# Mutational analysis of a minibinder against a HAD family phosphatase

The target was a HAD family phosphatase from Propionibacteriales.

Target sequence: MPLKAVLWDMDGTLVDTEPYWFECEFEMAARYDAPWTEEHALNLVGLDLLDAAAYAKKHMGIEDLEPWQIRDEILEMVVTKLQGELPWRPGAMELLKEIKAAQIPTALVTMSYSSFVDPIIAAMPSGSFEVVVAGDQVSRGKPHPDPYLQAMSLLDVRPEDAVAIEDSPTGCASAAAAGCQVLAVPHRVSVDPKPSLHLVSSLTTVSLKELQGLVSRRRESSDNS

Starting minibinder sequence: MRERNELFRESFREAFFEAFGDDASEEDYERFAEQLGLDRVDFGSREEVFRMMRDIARFKRTNRLSPGERKALRAFFRFLYENIRELQ

All structures and changes in binding were computed predictions, not measurements.

## Polar contacts and aromatic packing

The first variant combined R54S in binder helix 3 with R85P in helix 4. Arg54 had rested against target Phe26 and Trp36, hydrogen bonding to the latter's backbone, while Arg85 had formed a salt bridge with target Glu18. The variant was predicted to bind far worse and was discarded. It could not be placed reliably on the target. Proline may have disrupted helix 4, although the mutations were not tested separately.

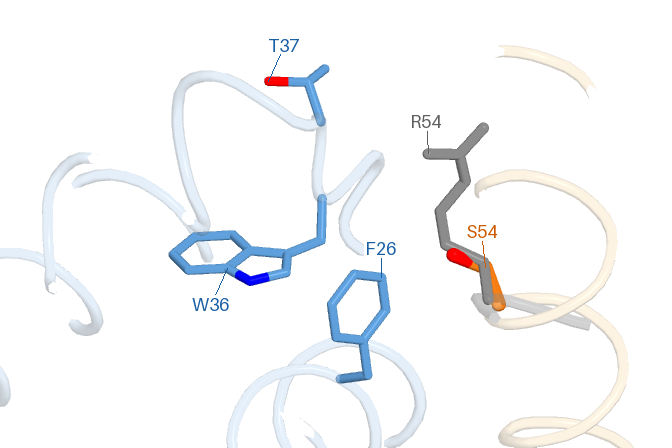
R54S laid onto the earlier pose, with the old side chain gray, the new one orange and target Phe26, Trp36 and Thr37 blue. Only one of the repeated predictions is pictured each time, with dashes for its possible hydrogen bonds; only those that persist from model to model count as bonds in the text.

R74S shortened a helix 4 arginine that had touched target Tyr20 and lain near target Lys81. This gave a better predicted binder, which became the working design. Ser74 hydrogen bonded to target Glu23, and binder Arg78 gained a salt bridge to Glu23 and contact with Tyr20. These interactions, along with reduced repulsion from Lys81, plausibly explained the gain.

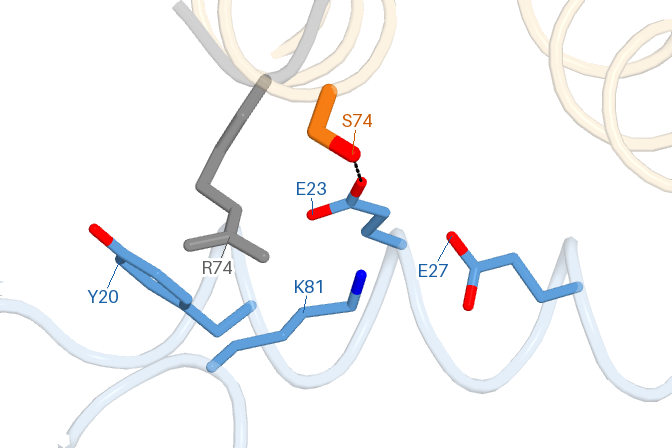
R74S beside target Tyr20, Glu23, Glu27 and Lys81.

Further along helix 4, Y81F removed the hydroxyl from a tyrosine that had hydrogen bonded to target Glu18 and sat against Glu18, Pro19, Phe22 and Arg188. Predicted binding was essentially unchanged, and the mutation was not retained. Phenylalanine kept the same packing partners, suggesting that the hydrogen bond was dispensable.

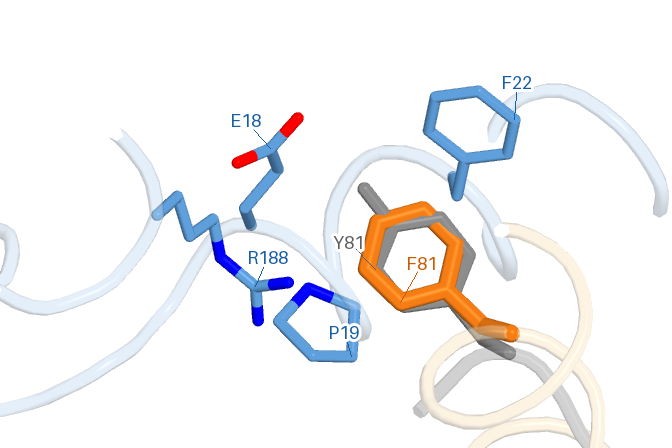
Y81F among target Glu18, Pro19, Phe22 and Arg188.

F50Y added a hydroxyl to a helix 3 ring lying against target Phe26 and Glu38. The variant was neither a better nor a poorer predicted binder, so Phe50 stayed. Tyr50 kept those contacts and reached target Phe22, while binder Arg46 lost its packing against Glu38. Either ring appeared to suit this surface.

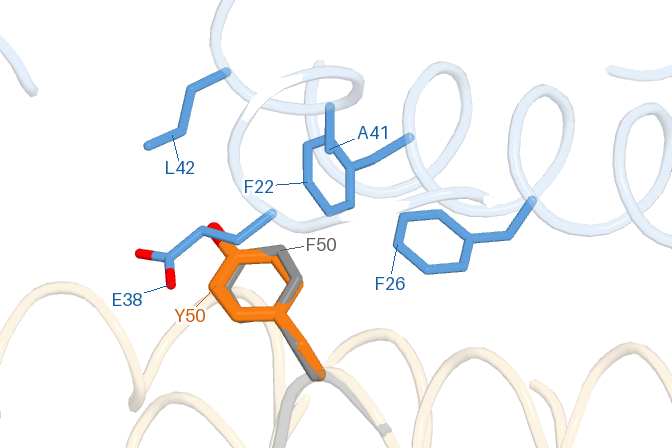
F50Y with target Phe22, Phe26, Glu38, Ala41 and Leu42.

The next variant paired T62D, at a helix 3 position without persistent target contact, with Y81F, at the ring facing target Glu18, Pro19, Phe22 and Arg188. It was predicted to bind better, and both mutations joined R74S in the working design. Phe81 preserved the ring's packing, and Asp62 made no lasting contact. Binder Arg54 and Arg58 gained hydrogen bonds to the target backbone at Pro35 and Ala34, respectively, while packing against target Trp36 and Arg31 was lost. Since Y81F alone had been neutral, Asp62 probably contributed, by itself or together with Phe81, though no direct contact explained how.

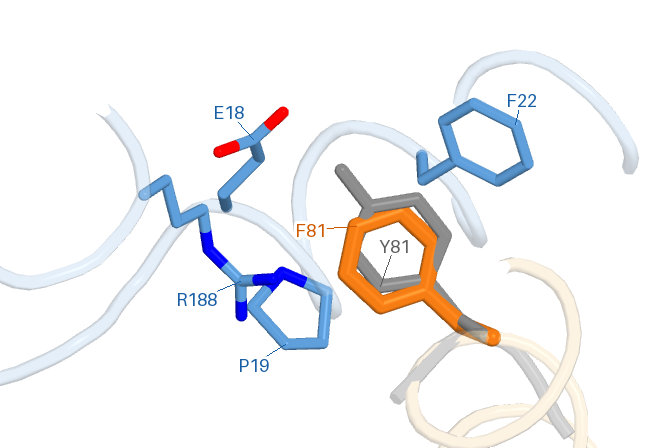
Y81F facing target Glu18, Pro19, Phe22 and Arg188.

## The surface along the target helix from Glu18 to Arg31

A57F enlarged a helix 3 alanine that had nestled against target Phe26 and Glu27, while F81Y restored the hydroxyl on the ring beside target Glu18. The pair made a much poorer predicted binder and was rejected. No dependable model of the complex emerged. Tyrosine had been tolerated earlier at position 81, making bulk at position 57 the likelier cause.

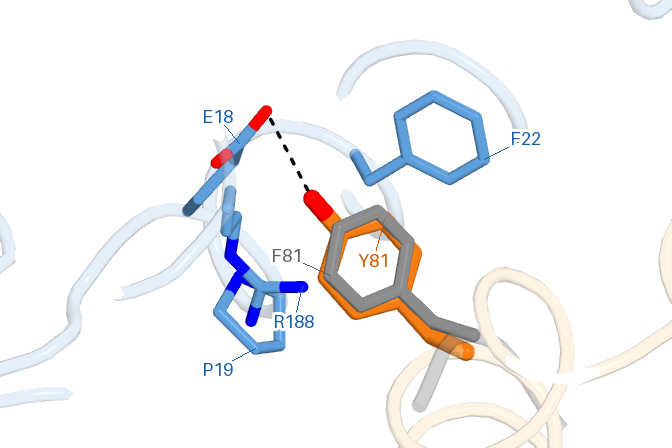
F81Y with target Glu18, Pro19, Phe22 and Arg188.

F50L and K60R were introduced together in helix 3. In the working design, Phe50 touched target Phe22, Phe26 and Glu38, and Lys60 formed salt bridges with target Glu23 and Glu27. Predicted binding was far worse, and neither mutation was kept. Leu50 reached only Glu38, and Arg60 paired with Glu27 but no longer Glu23. The loss of aromatic packing, the broken salt bridge or both could have been responsible.

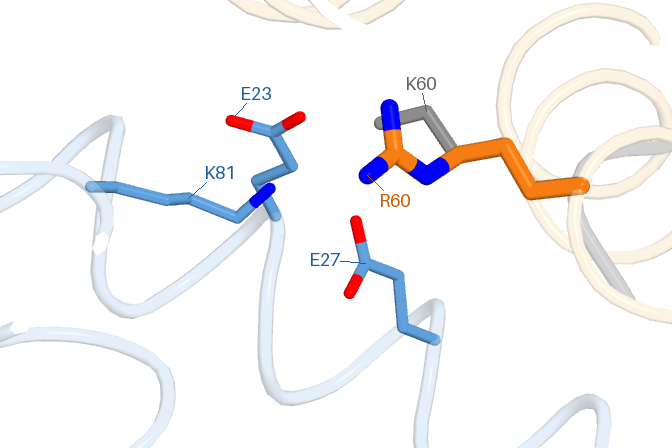
K60R near target Glu23, Glu27 and Lys81.

A57M with K60F replaced the alanine against target Phe26 and Glu27 and the lysine bridging Glu23 and Glu27. This variant was predicted to bind much worse and was set aside. Its position on the target was uncertain, but large nonpolar side chains were plausibly a poor match for the acidic patch.

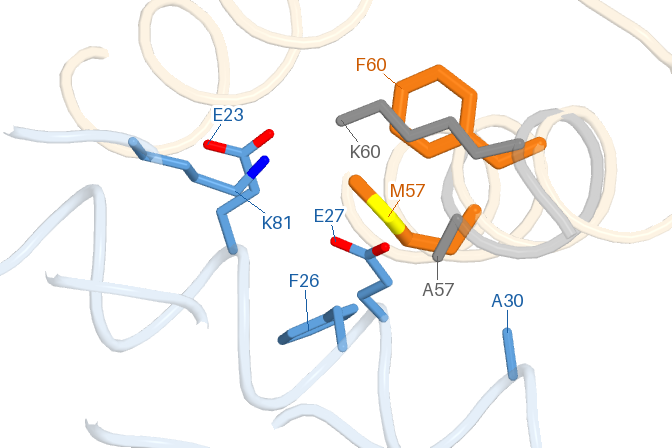
A57M and K60F with target Glu23, Phe26, Glu27, Ala30 and Lys81.

R58L and K60A removed positive charges from helix 3, where Arg58 had bonded to the backbone of target Ala34 and Lys60 had engaged the same glutamates. The result was a far poorer predicted binder, which was not pursued. Leu58 lay against target Ala30, Ala60 had no consistent partner, and binder Arg54 lost its hydrogen bonds to the target backbone. Lys60 was again implicated, although never mutated alone.

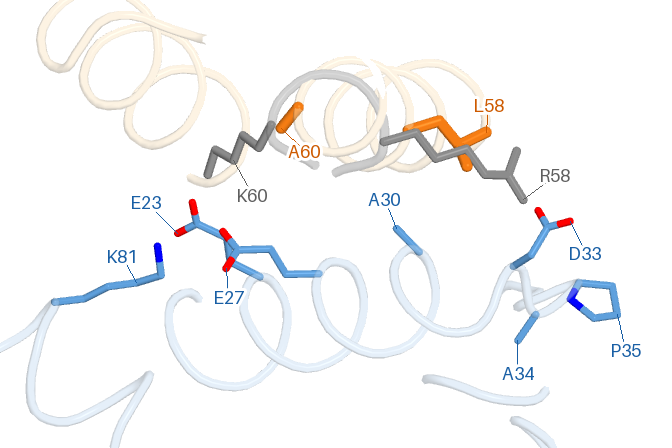
R58L and K60A with target residues including Glu23, Glu27, Ala30 and Ala34.

In helix 4, F81N substituted a small amide for the ring covering target Glu18, Pro19, Phe22 and Arg188. The variant was predicted to bind far worse, so Phe81 remained. No reliable bound arrangement was found. Given that both tyrosine and phenylalanine were accepted, the site probably needed the broad packing surface of a ring.

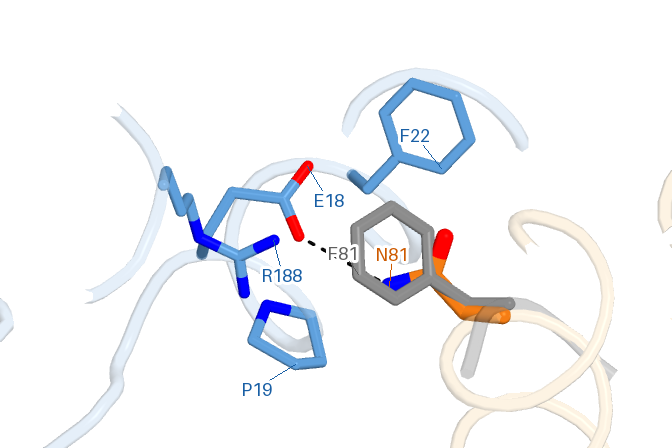
F81N among target Glu18, Pro19, Phe22 and Arg188.

A57Y and R58E altered the binder's alanine against target Phe26 and Glu27 and its arginine bonded to target Ala34. This poorer predicted binder was not adopted. Tyr57 contacted target Glu23, Phe26 and Glu27, but Glu58 found no stable partner, and the salt bridges from binder Lys60 to Glu27 and from binder Arg46 to target Glu38 disappeared. The extra packing apparently did not compensate for the lost polar interactions.

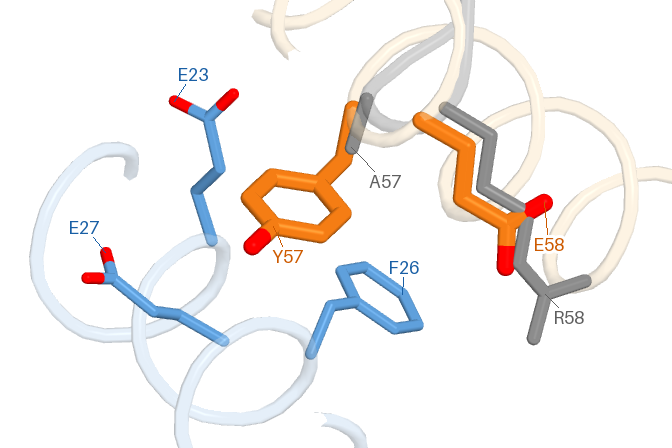
A57Y and R58E, with the old binder laid onto the new pose, beside target Glu23, Phe26 and Glu27.

A57F with K60W put aromatic side chains in place of the alanine touching target Phe26 and Glu27 and the lysine paired with Glu23 and Glu27. Binding was predicted to be much worse, leaving the working design unchanged. Phe57 extended its packing to Glu23, but Trp60 made no sustained contact. As before, bulk at position 57 seemed no substitute for the lysine's salt bridges.

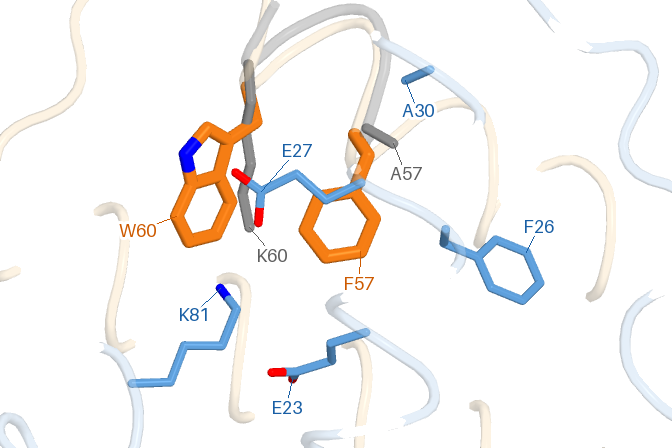
A57F and K60W with target Glu23, Phe26, Glu27, Ala30 and Lys81.

## The target segment from Pro35 to Glu38

R54V replaced the helix 3 arginine that had leaned on target Phe26 and hydrogen bonded to the backbone of Pro35 and Trp36. The variant was predicted to bind about as well as the working design, which was retained. Val54 still touched Phe26, and binder Phe50 gained contacts with target Thr37 and Ala41. The backbone bonds were presumably either minor or offset by the new packing.

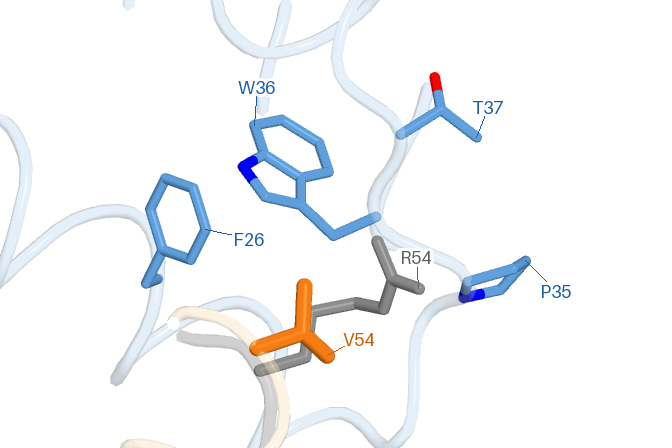
R54V beside target Phe26, Pro35, Trp36 and Thr37.

R46N removed a helix 3 charge that had formed a salt bridge with target Glu38. Predicted binding hardly changed, and Arg46 was kept. Asn46 only grazed Glu38, while binder Phe50 reached target Ala41 and Leu42 and binder Arg54 settled against target Trp36. This salt bridge therefore appeared replaceable.

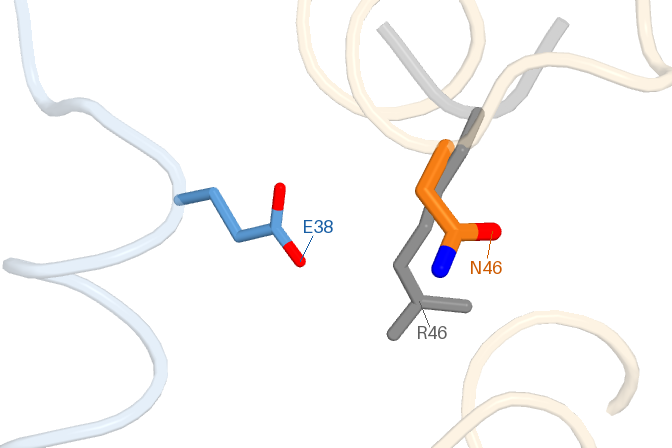
R46N next to target Glu38.

## The hydrophobic patch at target Phe22 and Phe26

M53E placed a carboxylate in helix 3 where methionine had spanned target Phe22 and Phe26. It produced a far poorer predicted binder and was discarded. Glu53 still touched Phe26 but lost Phe22. Holding a charge against this nonpolar patch, amid acidic target residues, was probably costly.

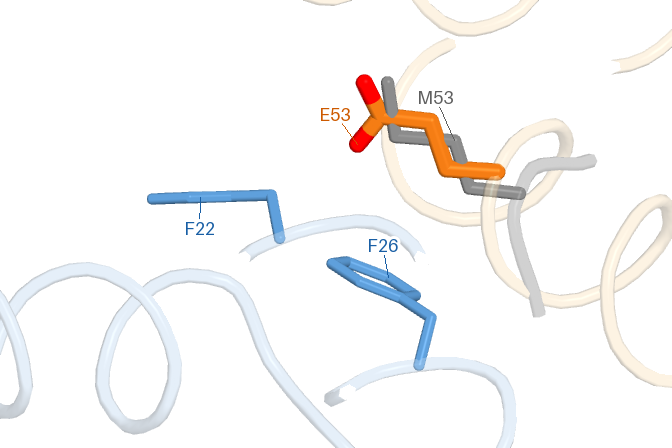
M53E with target Phe22 and Phe26.

F77H changed the helix 4 ring that had contacted target Phe22, Glu23 and Phe26. The variant was predicted to bind much worse, and Phe77 was preserved. His77 kept Glu23 and Phe26 but lost Phe22, suggesting that a smaller, more polar ring covered the patch inadequately.

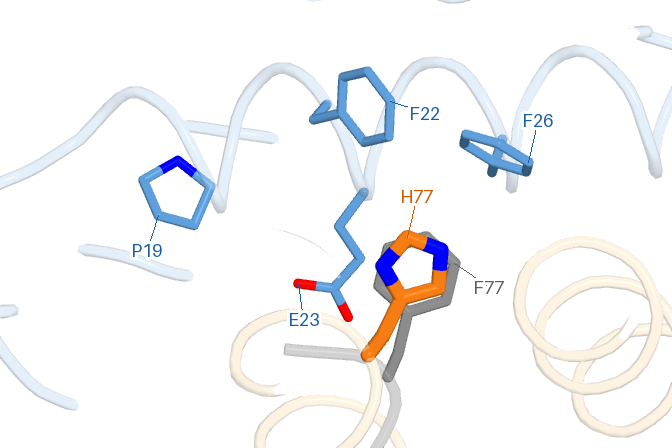
F77H with target Pro19, Phe22, Glu23 and Phe26.

## The interface as a whole

The best design carried T62D, R74S and Y81F and was predicted to bind far better than the starting minibinder.

Final sequence: MRERNELFRESFREAFFEAFGDDASEEDYERFAEQLGLDRVDFGSREEVFRMMRDIARFKRDNRLSPGERKALSAFFRFLFENIRELQ

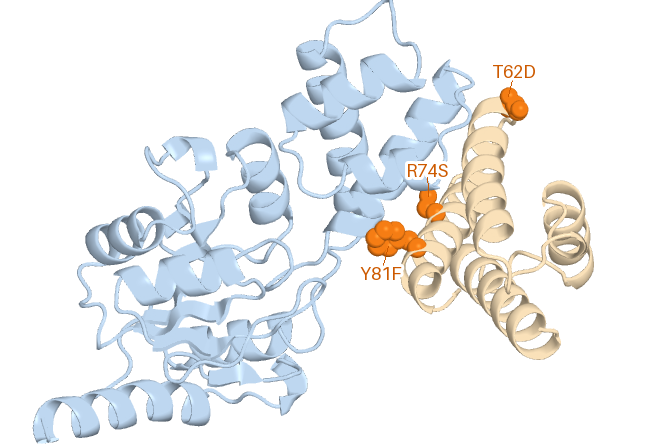
The final complex, with the target pale blue, the binder pale orange and the side chains differing from the start as orange spheres.

The predictions favored hydrophobic coverage of target Phe22 and Phe26 by binder Met53, Phe77 and an aromatic residue at position 50, with phenylalanine or tyrosine at position 81 extending to target Pro19 and Arg188. Around target Glu23 and Glu27, they favored serine over arginine at binder position 74 and, on the evidence of paired mutations only, lysine at 60 and alanine at 57. Asp62 was favored alongside Phe81 despite lacking steady contact, whereas binder positions 46 and 54 tolerated asparagine and valine, respectively. The predictions argued against charged or more polar replacements at 53, 77 and 81, such as glutamate, histidine and asparagine, respectively, and less directly against bulk at 57, replacement of Lys60 and proline at 85.